An aspartate on a loop of the putative metal-dependent hydrolase H131_17616 is the most distinctive residue of the site considered here: in the starting model, arginines from a 74-residue minibinder clustered around it. All structures were modeled, so every effect on binding described below is a prediction and not a measurement.

Target sequence: MNDIRYPIGQFRFPEVTTAQQVREWMEDIRLLPRQLAETLGGASEQSLAKSYRENGWTVSQLVHHIADSHMNSYIRFKLALTEDTPTIKPYNEEDWARLPDCEVPVATSYKMIESLHERWVYLLTSLTEQQLQRAFNHPDSGLMTLVKALALYAWHGKHHLAHIQNALSN

Starting binder sequence: VSDFSDDDDELNALLLSAFAALLAEAEDGDSEELERLAEALGRFLIERAEGNSKLRRKLRRVAAAHGFVVVFPP

Predicted starting complex, target first:
């Protein structure tokens, strides 16, 4: 299957989760900032304007999106840990990507991702199994447990990292 | 601009209904063939939803009712 839109496949949440798998997802979150830095290292402004597919987002847009998306996810984790199944507000990813602050250098969003993931991993590694079963309600996606959100965002980071790597290989 | 949105809304509703039905049948464990068909229709709907935030929200809701999370390509 040659689907450039899903370079590591679509997200799938396993029927049964193991403690090892949860640790692997936390490690995926921990590794993403360094993997981004290595992938982006020395990329020219021309390279940052490349896209992984026709009419797809550029490398710059993907980096800014990771910052926006993971910031929202981190906030949702904290809401679910401090409130009883809170309803979160979804956002329009395309509208956010078109805002003028997405025109700043990718280094700005990289610094956000780096600091955010440091705090996020510290939080994740402190959680009990029971805390990972807490949830938030997404108006479109329904109930989301924190363990499912952890799996989703471990995949999401690798998913967009692959988009960036493919765009830079063009 | 165009009334395509009304015709598209009816067709999109039909496609989403078919997708929901396939997901429900695949959950019953009827066959791997139904799972493959549901996946194919899901990929088709993801592509069809390009630039259509209304269809994306509805597709996300249908998938979520059956335990799936859909992430749309940027």

That aspartate was the target's D140. The binder's R57, R60 and R61, on helix 3, lay against it, with R61 forming a salt bridge. Further salt bridges joined the binder's E39, E50 and R56 to the target's R12, R53 and E94, respectively. The binder's C-terminal tail ran across a more aromatic surface, where V71 rested on the target's W155 and made a backbone hydrogen bond to its Y6. Each mutant was made from the best design so far, called the parent, and compared with it.

## Mutant 1: V69W

V69W was computed to be unfavorable. In the parent, V69 in the binder's tail sat against the target's F11 and L152, a nonpolar patch well suited to a small branched side chain. With tryptophan there, the complex could not be modeled with confidence, so there were no reliable new contacts to examine. The indole ring may simply have been too large for the space. The starting design remained the parent.

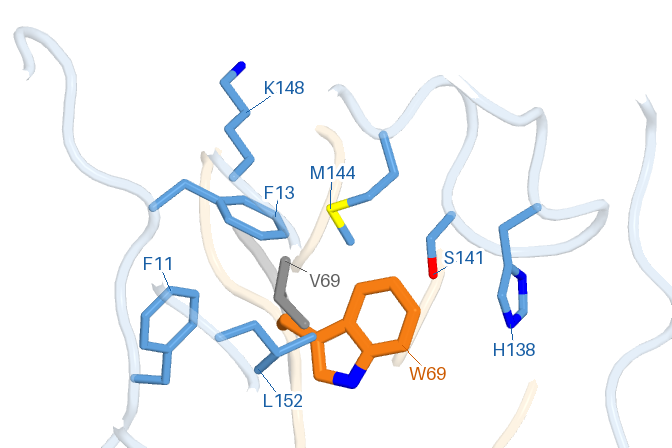
V69W near the target's F11, M144, K148 and L152, with the old side chain in gray, the new one in orange and target residues in blue. Here and below, any dashes link polar atoms that lie close in one sampled model; the discussion ignores those that don't recur across predictions.

## Mutant 2: E50D and R57K

The pair E50D and R57K made no appreciable difference in silico. Both mutations preserved charge while changing reach or shape. In the binder loop before helix 3, E50 had formed a salt bridge with the target's R53, which the shorter aspartate only grazed. K57 lay against the target's D140 as the arginine had, and the binder's P74 lost contact with the target's H163. The E50 salt bridge therefore seemed dispensable in this setting. Neither mutation was kept.

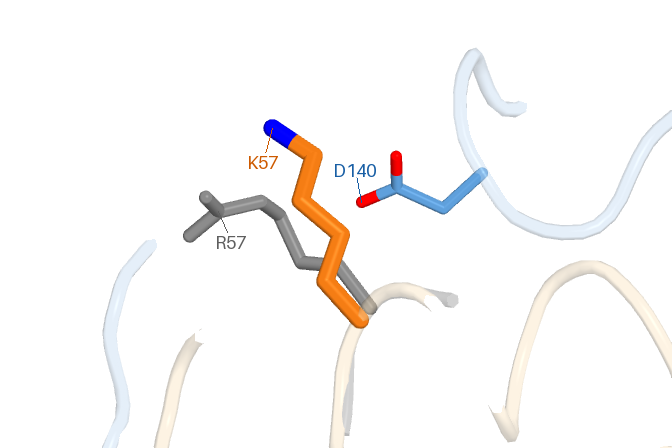
R57K beside the target's D140.

## Mutant 3: V69I and P74H

Together, V69I and P74H outperformed the parent in silico. Isoleucine retained the valine's contacts with the target's F11 and L152 and extended them to M144 and K148.

At the binder's C-terminus, P74 had made backbone hydrogen bonds to the target's Y52 and R53 and nestled among its Y52, W57, L62, H160 and H163. H74 sat differently, forming a backbone-to-backbone hydrogen bond with the target's W57, resting against W57 and E93, and hydrogen bonding to E93. Unlike proline, histidine offers a backbone NH and a polar ring, which could suit a spot flanked by an aromatic and an acidic residue. This mutant alone could not divide the credit between the mutations, and both entered the new parent.

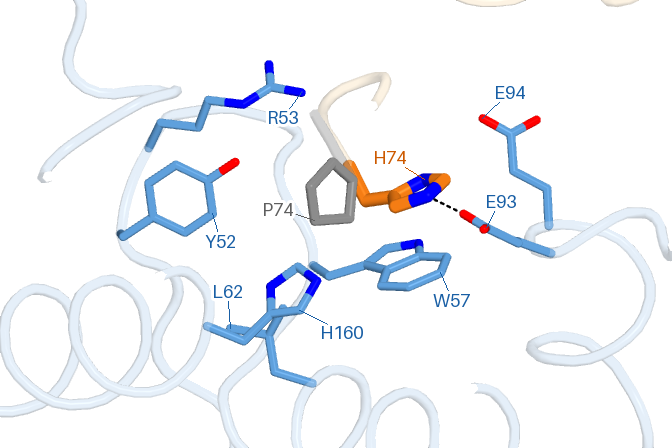
P74H among the target's Y52, R53, W57, E93 and H160.

## Mutant 4: R61Y

The R61Y mutant underperformed in silico. On binder helix 3, R61 had both leaned on the target's D140 and formed a salt bridge with it. Tyrosine kept the contact but, being neutral, could not supply the charge pairing, which is the likeliest reason for the decline. The binder's I69 also shifted, leaving the target's F11 and K148 and meeting F13. R61 was retained.

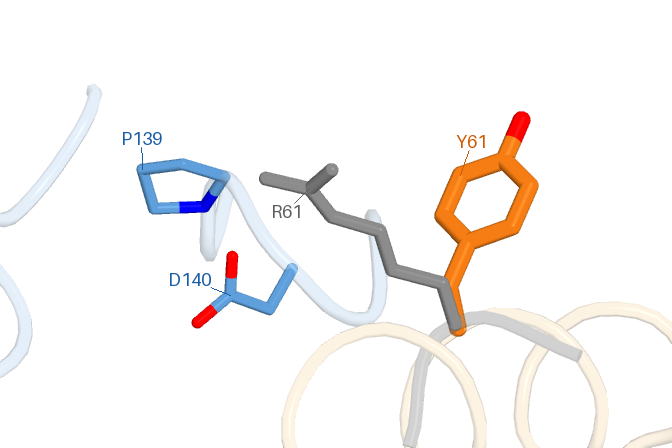
R61Y next to the target's P139 and D140.

## Mutant 5: R43D

Reversing a charge on binder helix 2 with R43D was computed to be favorable. R43 had made only glancing contact with the target's R5, and D43 had no persistent target contact in this model, so direct contacts did not explain the gain. One reasonable inference is electrostatic: a positive side chain near the target's arginine had been replaced by a negative one, and charges can act without touching. This mutant became the parent.

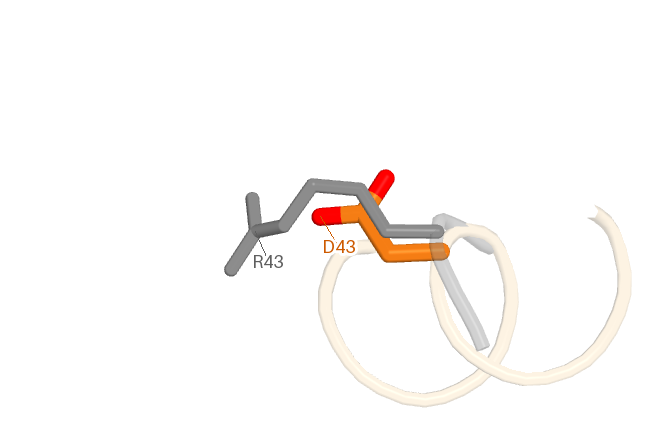
R43D, with no target residue close enough to be drawn.

## Mutant 6: R60E and F72W

Combining R60E with F72W was computed to be strongly unfavorable. The binder's R60 had rested on the target's D140, and glutamate now placed a negative charge close to that carboxylate. In the binder's tail, F72 had just brushed the target's Y6, while the larger W72 brushed Y6, H159 and H160 without settling on any of them.

The binder's I46 and P73 gained contact with the target's Y6, and H74 lost a contact it had made with the target's E94 in the parent. Repulsion at D140 was a plausible cause of the drop, although the tryptophan could also have contributed. Both mutations were discarded.

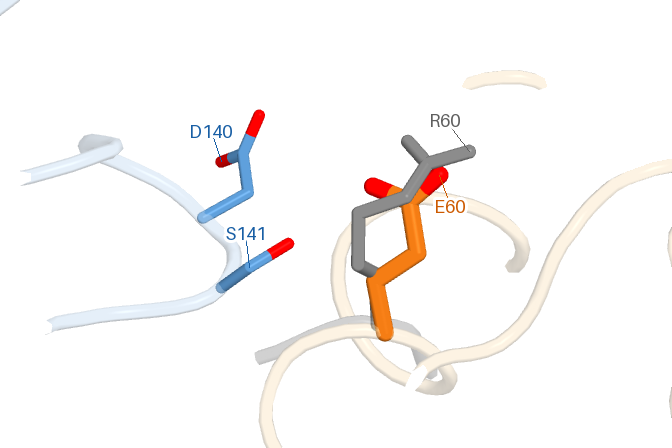
R60E near the target's D140 and S141.

## Mutant 7: E39V and A64L

The mutant carrying E39V and A64L underperformed by a wide margin in silico. In the parent, E39 on binder helix 2 only skimmed the target's R12, and A64 on helix 3 sat against the target's S141. No trustworthy binding pose emerged for the mutant. Alanine lets a helix approach a loop closely, so leucine might have crowded S141, but the loss of the acidic side chain at binder position 39 could not be excluded as a cause. The parent stood.

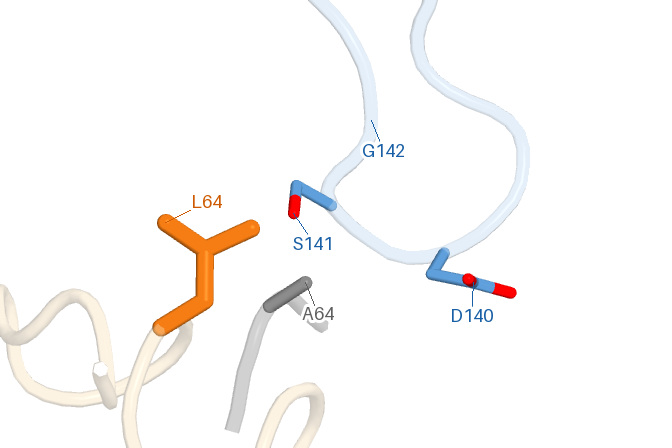
A64L beside the target's D140, S141 and G142.

## Mutant 8: R56T

R56T was computed to be essentially neutral. Arginine at this position on binder helix 3 had formed a salt bridge with the target's E94, whereas the short, uncharged threonine made no lasting target contact. Meanwhile, the binder's R60 gained a salt bridge with the target's E93, P73 met the target's Y6, and H74 lost contact with E94. The new charge pair may have compensated for the old one, as flexible surface side chains often allow. R56T was not carried forward.

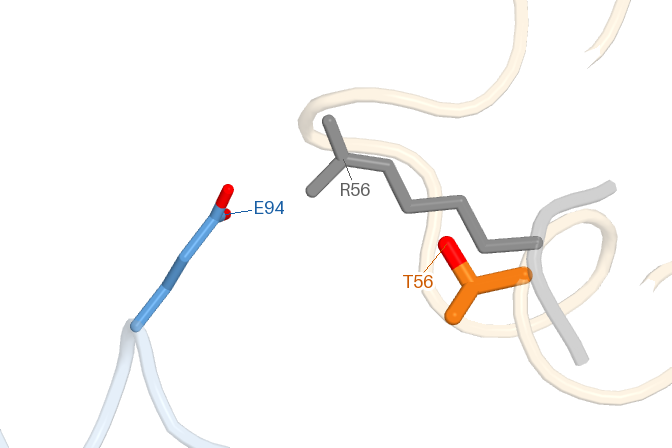
R56T near the target's E94.

## Mutant 9: E47R and R60Y

Introducing E47R and R60Y together proved strongly unfavorable in the calculations. On binder helix 2, E47 had been at the fringe of the target's R5, and R47 now pressed against it, bringing like charges together. Y60 still lay on the target's D140 but lacked the arginine's complementary charge.

The binder's D43 formed a salt bridge with the target's R5 while also approaching its acidic D3. In the tail, P73 gained contact with the target's Y6, and H74 lost it with E94. Either mutation could account for the decline, since each worsened the local charge match, and neither was kept.

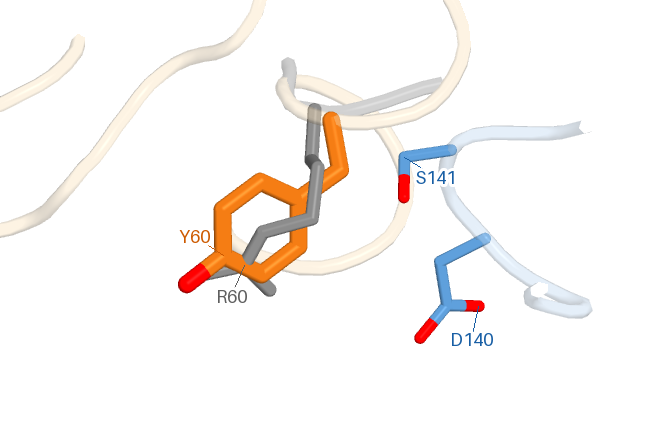
R60Y near the target's D140 and S141.

## Mutant 10: I69V

The reversion I69V left the predicted binding about the same. Valine kept the contacts with the target's F11 and L152 but no longer reached M144 or K148, while the binder's H74 gained a backbone hydrogen bond to the target's R53. The extra reach of isoleucine thus appeared to matter little. By inference, P74H had probably supplied most of the gain in mutant 3, although R43D had been added since. The parent kept I69.

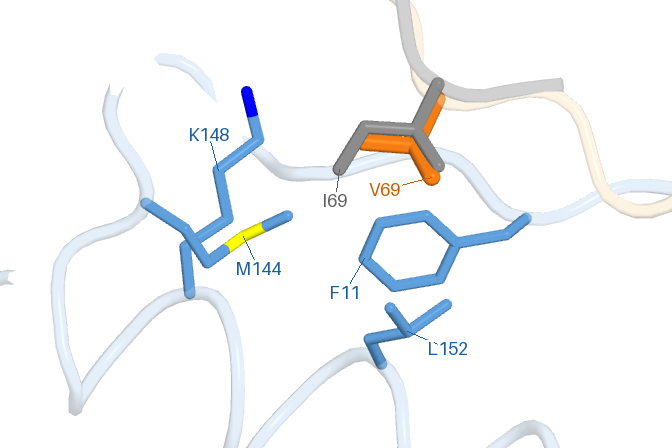
I69V against the target's F11, M144, K148 and L152.

## Mutant 11: F72K

F72K fell far short of the parent in silico. The binder's F72 had hardly touched the target's Y6, yet with lysine in its place no dependable pose was obtained. So slight a contact could not explain the result. The phenylalanine might instead have helped hold the tail in shape, a job for which a flexible, charged side chain would be poorly suited. F72 stayed.

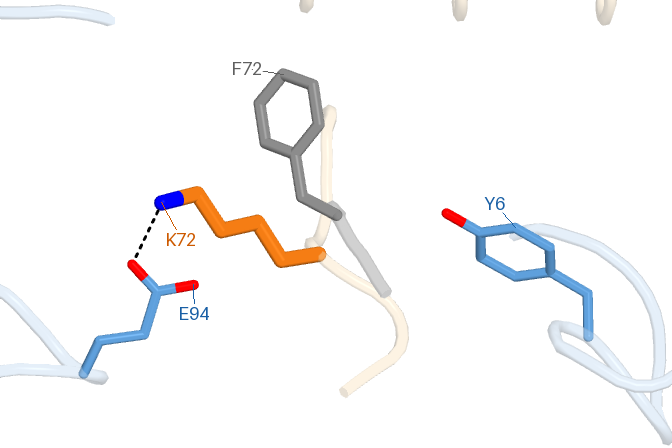
F72K near the target's Y6 and E94.

## Mutant 12: F72R

F72R was computed to be highly unfavorable. Once again, replacing the binder ring that grazed the target's Y6 left the placement of the binder uncertain. Arginine might have been expected to pair with the target's nearby E93 or E94, but no such benefit appeared. Taken with the lysine result, this suggested that the position tolerated positive charge poorly or needed a nonpolar side chain. The parent was unchanged.

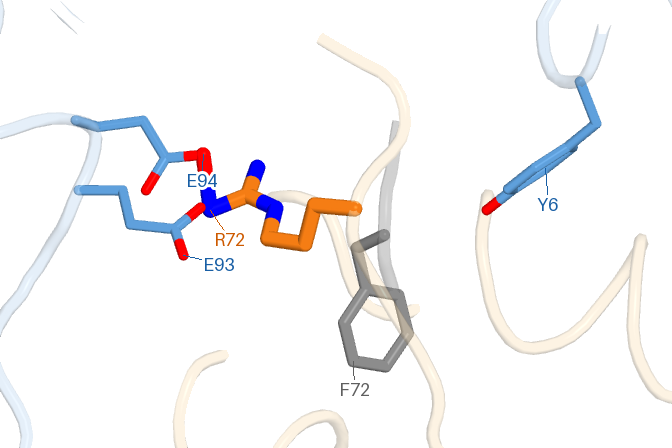
F72R near the target's Y6, E93 and E94.

## Mutant 13: S53Y

With S53Y, the binder outperformed its parent in silico. The small serine on binder helix 3 had made no consistent contact with the target, but tyrosine reached the loop containing the target's Y91 and N92 and lay against both. Its broad ring probably covered surface that had gone unused.

Neighboring binder residues engaged the same loop: G51 made a backbone hydrogen bond to the target's E94, and R56 hydrogen bonded to N92 and settled against E94, while H74 gave up its contact with E94. As the only mutation, S53Y could be credited with the gain, and it was carried into the new parent.

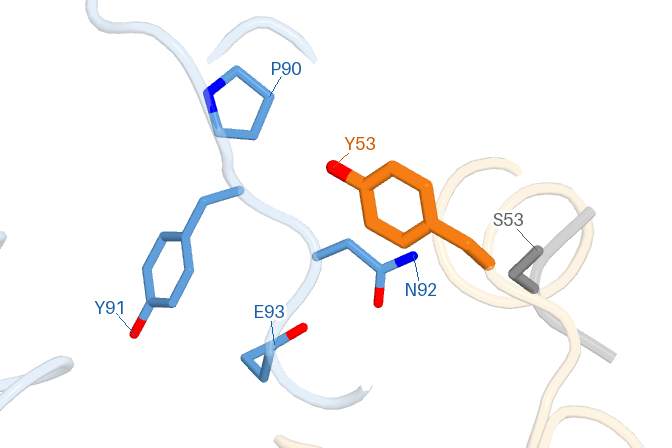
S53Y beside the target's P90, Y91, N92 and E93.

## Mutant 14: F72I

In silico, F72I performed on a par with the parent. The binder's phenylalanine had lightly touched the target's Y6, and isoleucine did the same with Y6 and E93. Elsewhere, the binder's D43 exchanged a hydrogen bond to the target's Q10 for a salt bridge with R5. Its R56 paired with the target's E93, H74 regained contact with E94, and R60 moved off D140.

Since isoleucine was tolerated where lysine and arginine were not, nonpolar character seemed more important here than an aromatic ring. F72I was not adopted.

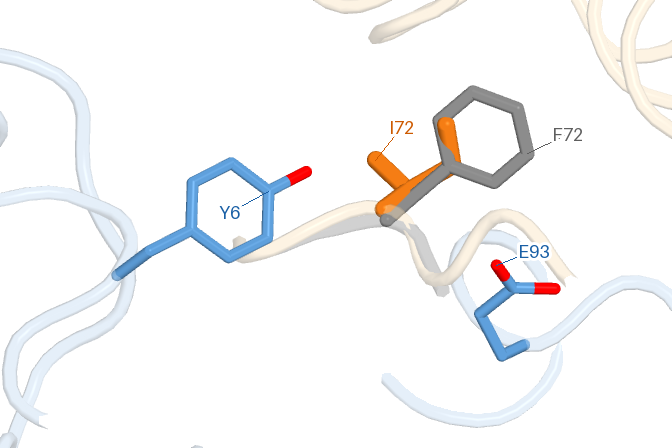
F72I near the target's Y6 and E93.

## Mutant 15: L23M and D30G

L23M and D30G had no clear computed effect. Position 23 lay on binder helix 1 and position 30 in a binder loop, and neither made sustained contact with the target before or after mutation. An unchanged outcome was consistent with their lying outside the interface, and both were left out.

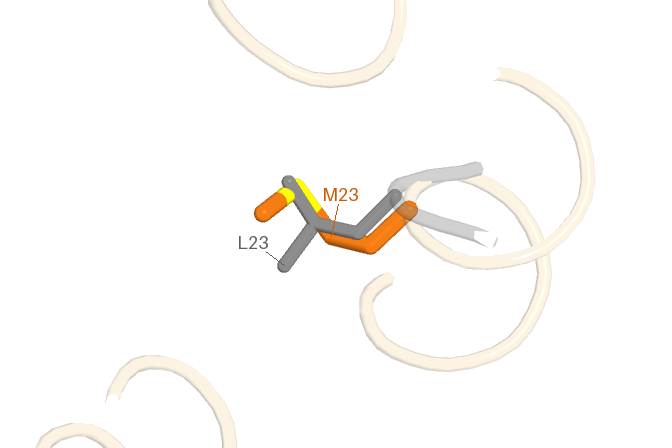
L23M, with no target residue near enough to be shown.

## Mutant 16: V1Q

V1Q was neutral in silico. At the binder's N-terminus, neither valine nor the more polar glutamine engaged the target steadily, so the change had little opportunity to affect the interface. The parent was retained.

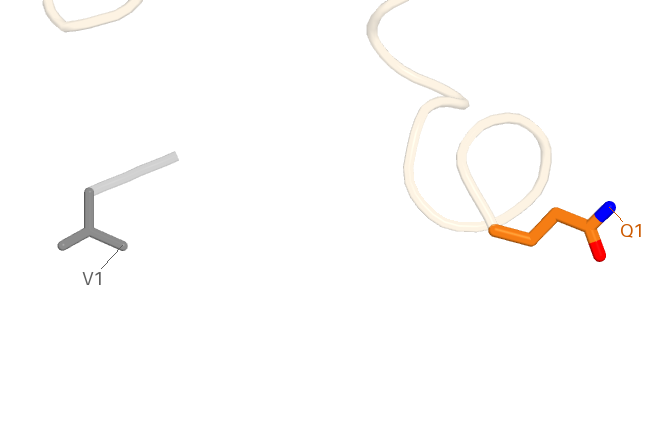
V1Q, with the old binder laid onto the new pose and no target residue close enough to be drawn.

## What the predictions favor

The best design was mutant 13, which carried R43D, S53Y, V69I and P74H. It far outperformed the starting design in silico, and its interface was modeled with confidence.

Final binder sequence: VSDFSDDDDELNALLLSAFAALLAEAEDGDSEELERLAEALGDFLIERAEGNYKLRRKLRRVAAAHGFIVVFPH

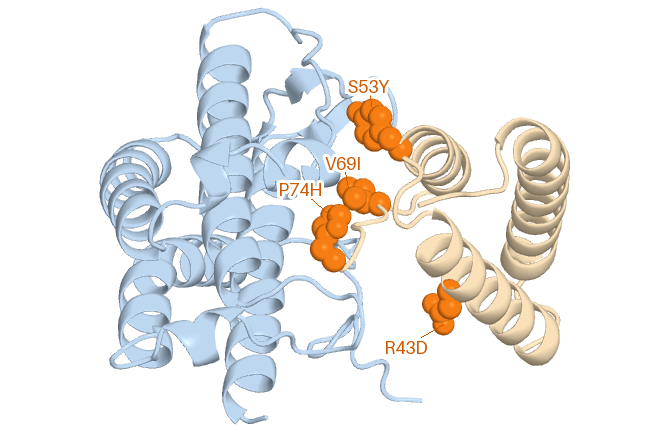
The whole final complex, with the target in pale blue, the binder in pale orange and the side chains that differ from the start as orange spheres.

The predictions favored positive charge facing the target's D140. In the final model, the binder's R57 and R61 formed salt bridges with it, while R60 lay against it and paired with the target's E93. The evidence was clearest for R61, because R60 was only ever replaced alongside another mutation. On the same helix, tyrosine was preferred to serine at position 53, against the target's Y91 and N92. Near the target's R5, aspartate was preferred to arginine at binder position 43.

In the binder's tail, the models favored valine or isoleucine at position 69, over the target's F11 and L152, and phenylalanine or isoleucine at position 72. Histidine at position 74, beside the target's W57 and E93, was probably beneficial. V71 and P73 also contacted the target but were never varied.

The predictions argued against tryptophan at binder position 69, lysine or arginine at 72, and giving up the charge at 61. With less certainty, because these came from double mutants, they also argued against removing the arginine at 60, placing one at 47, or enlarging A64 while removing the charge of E39.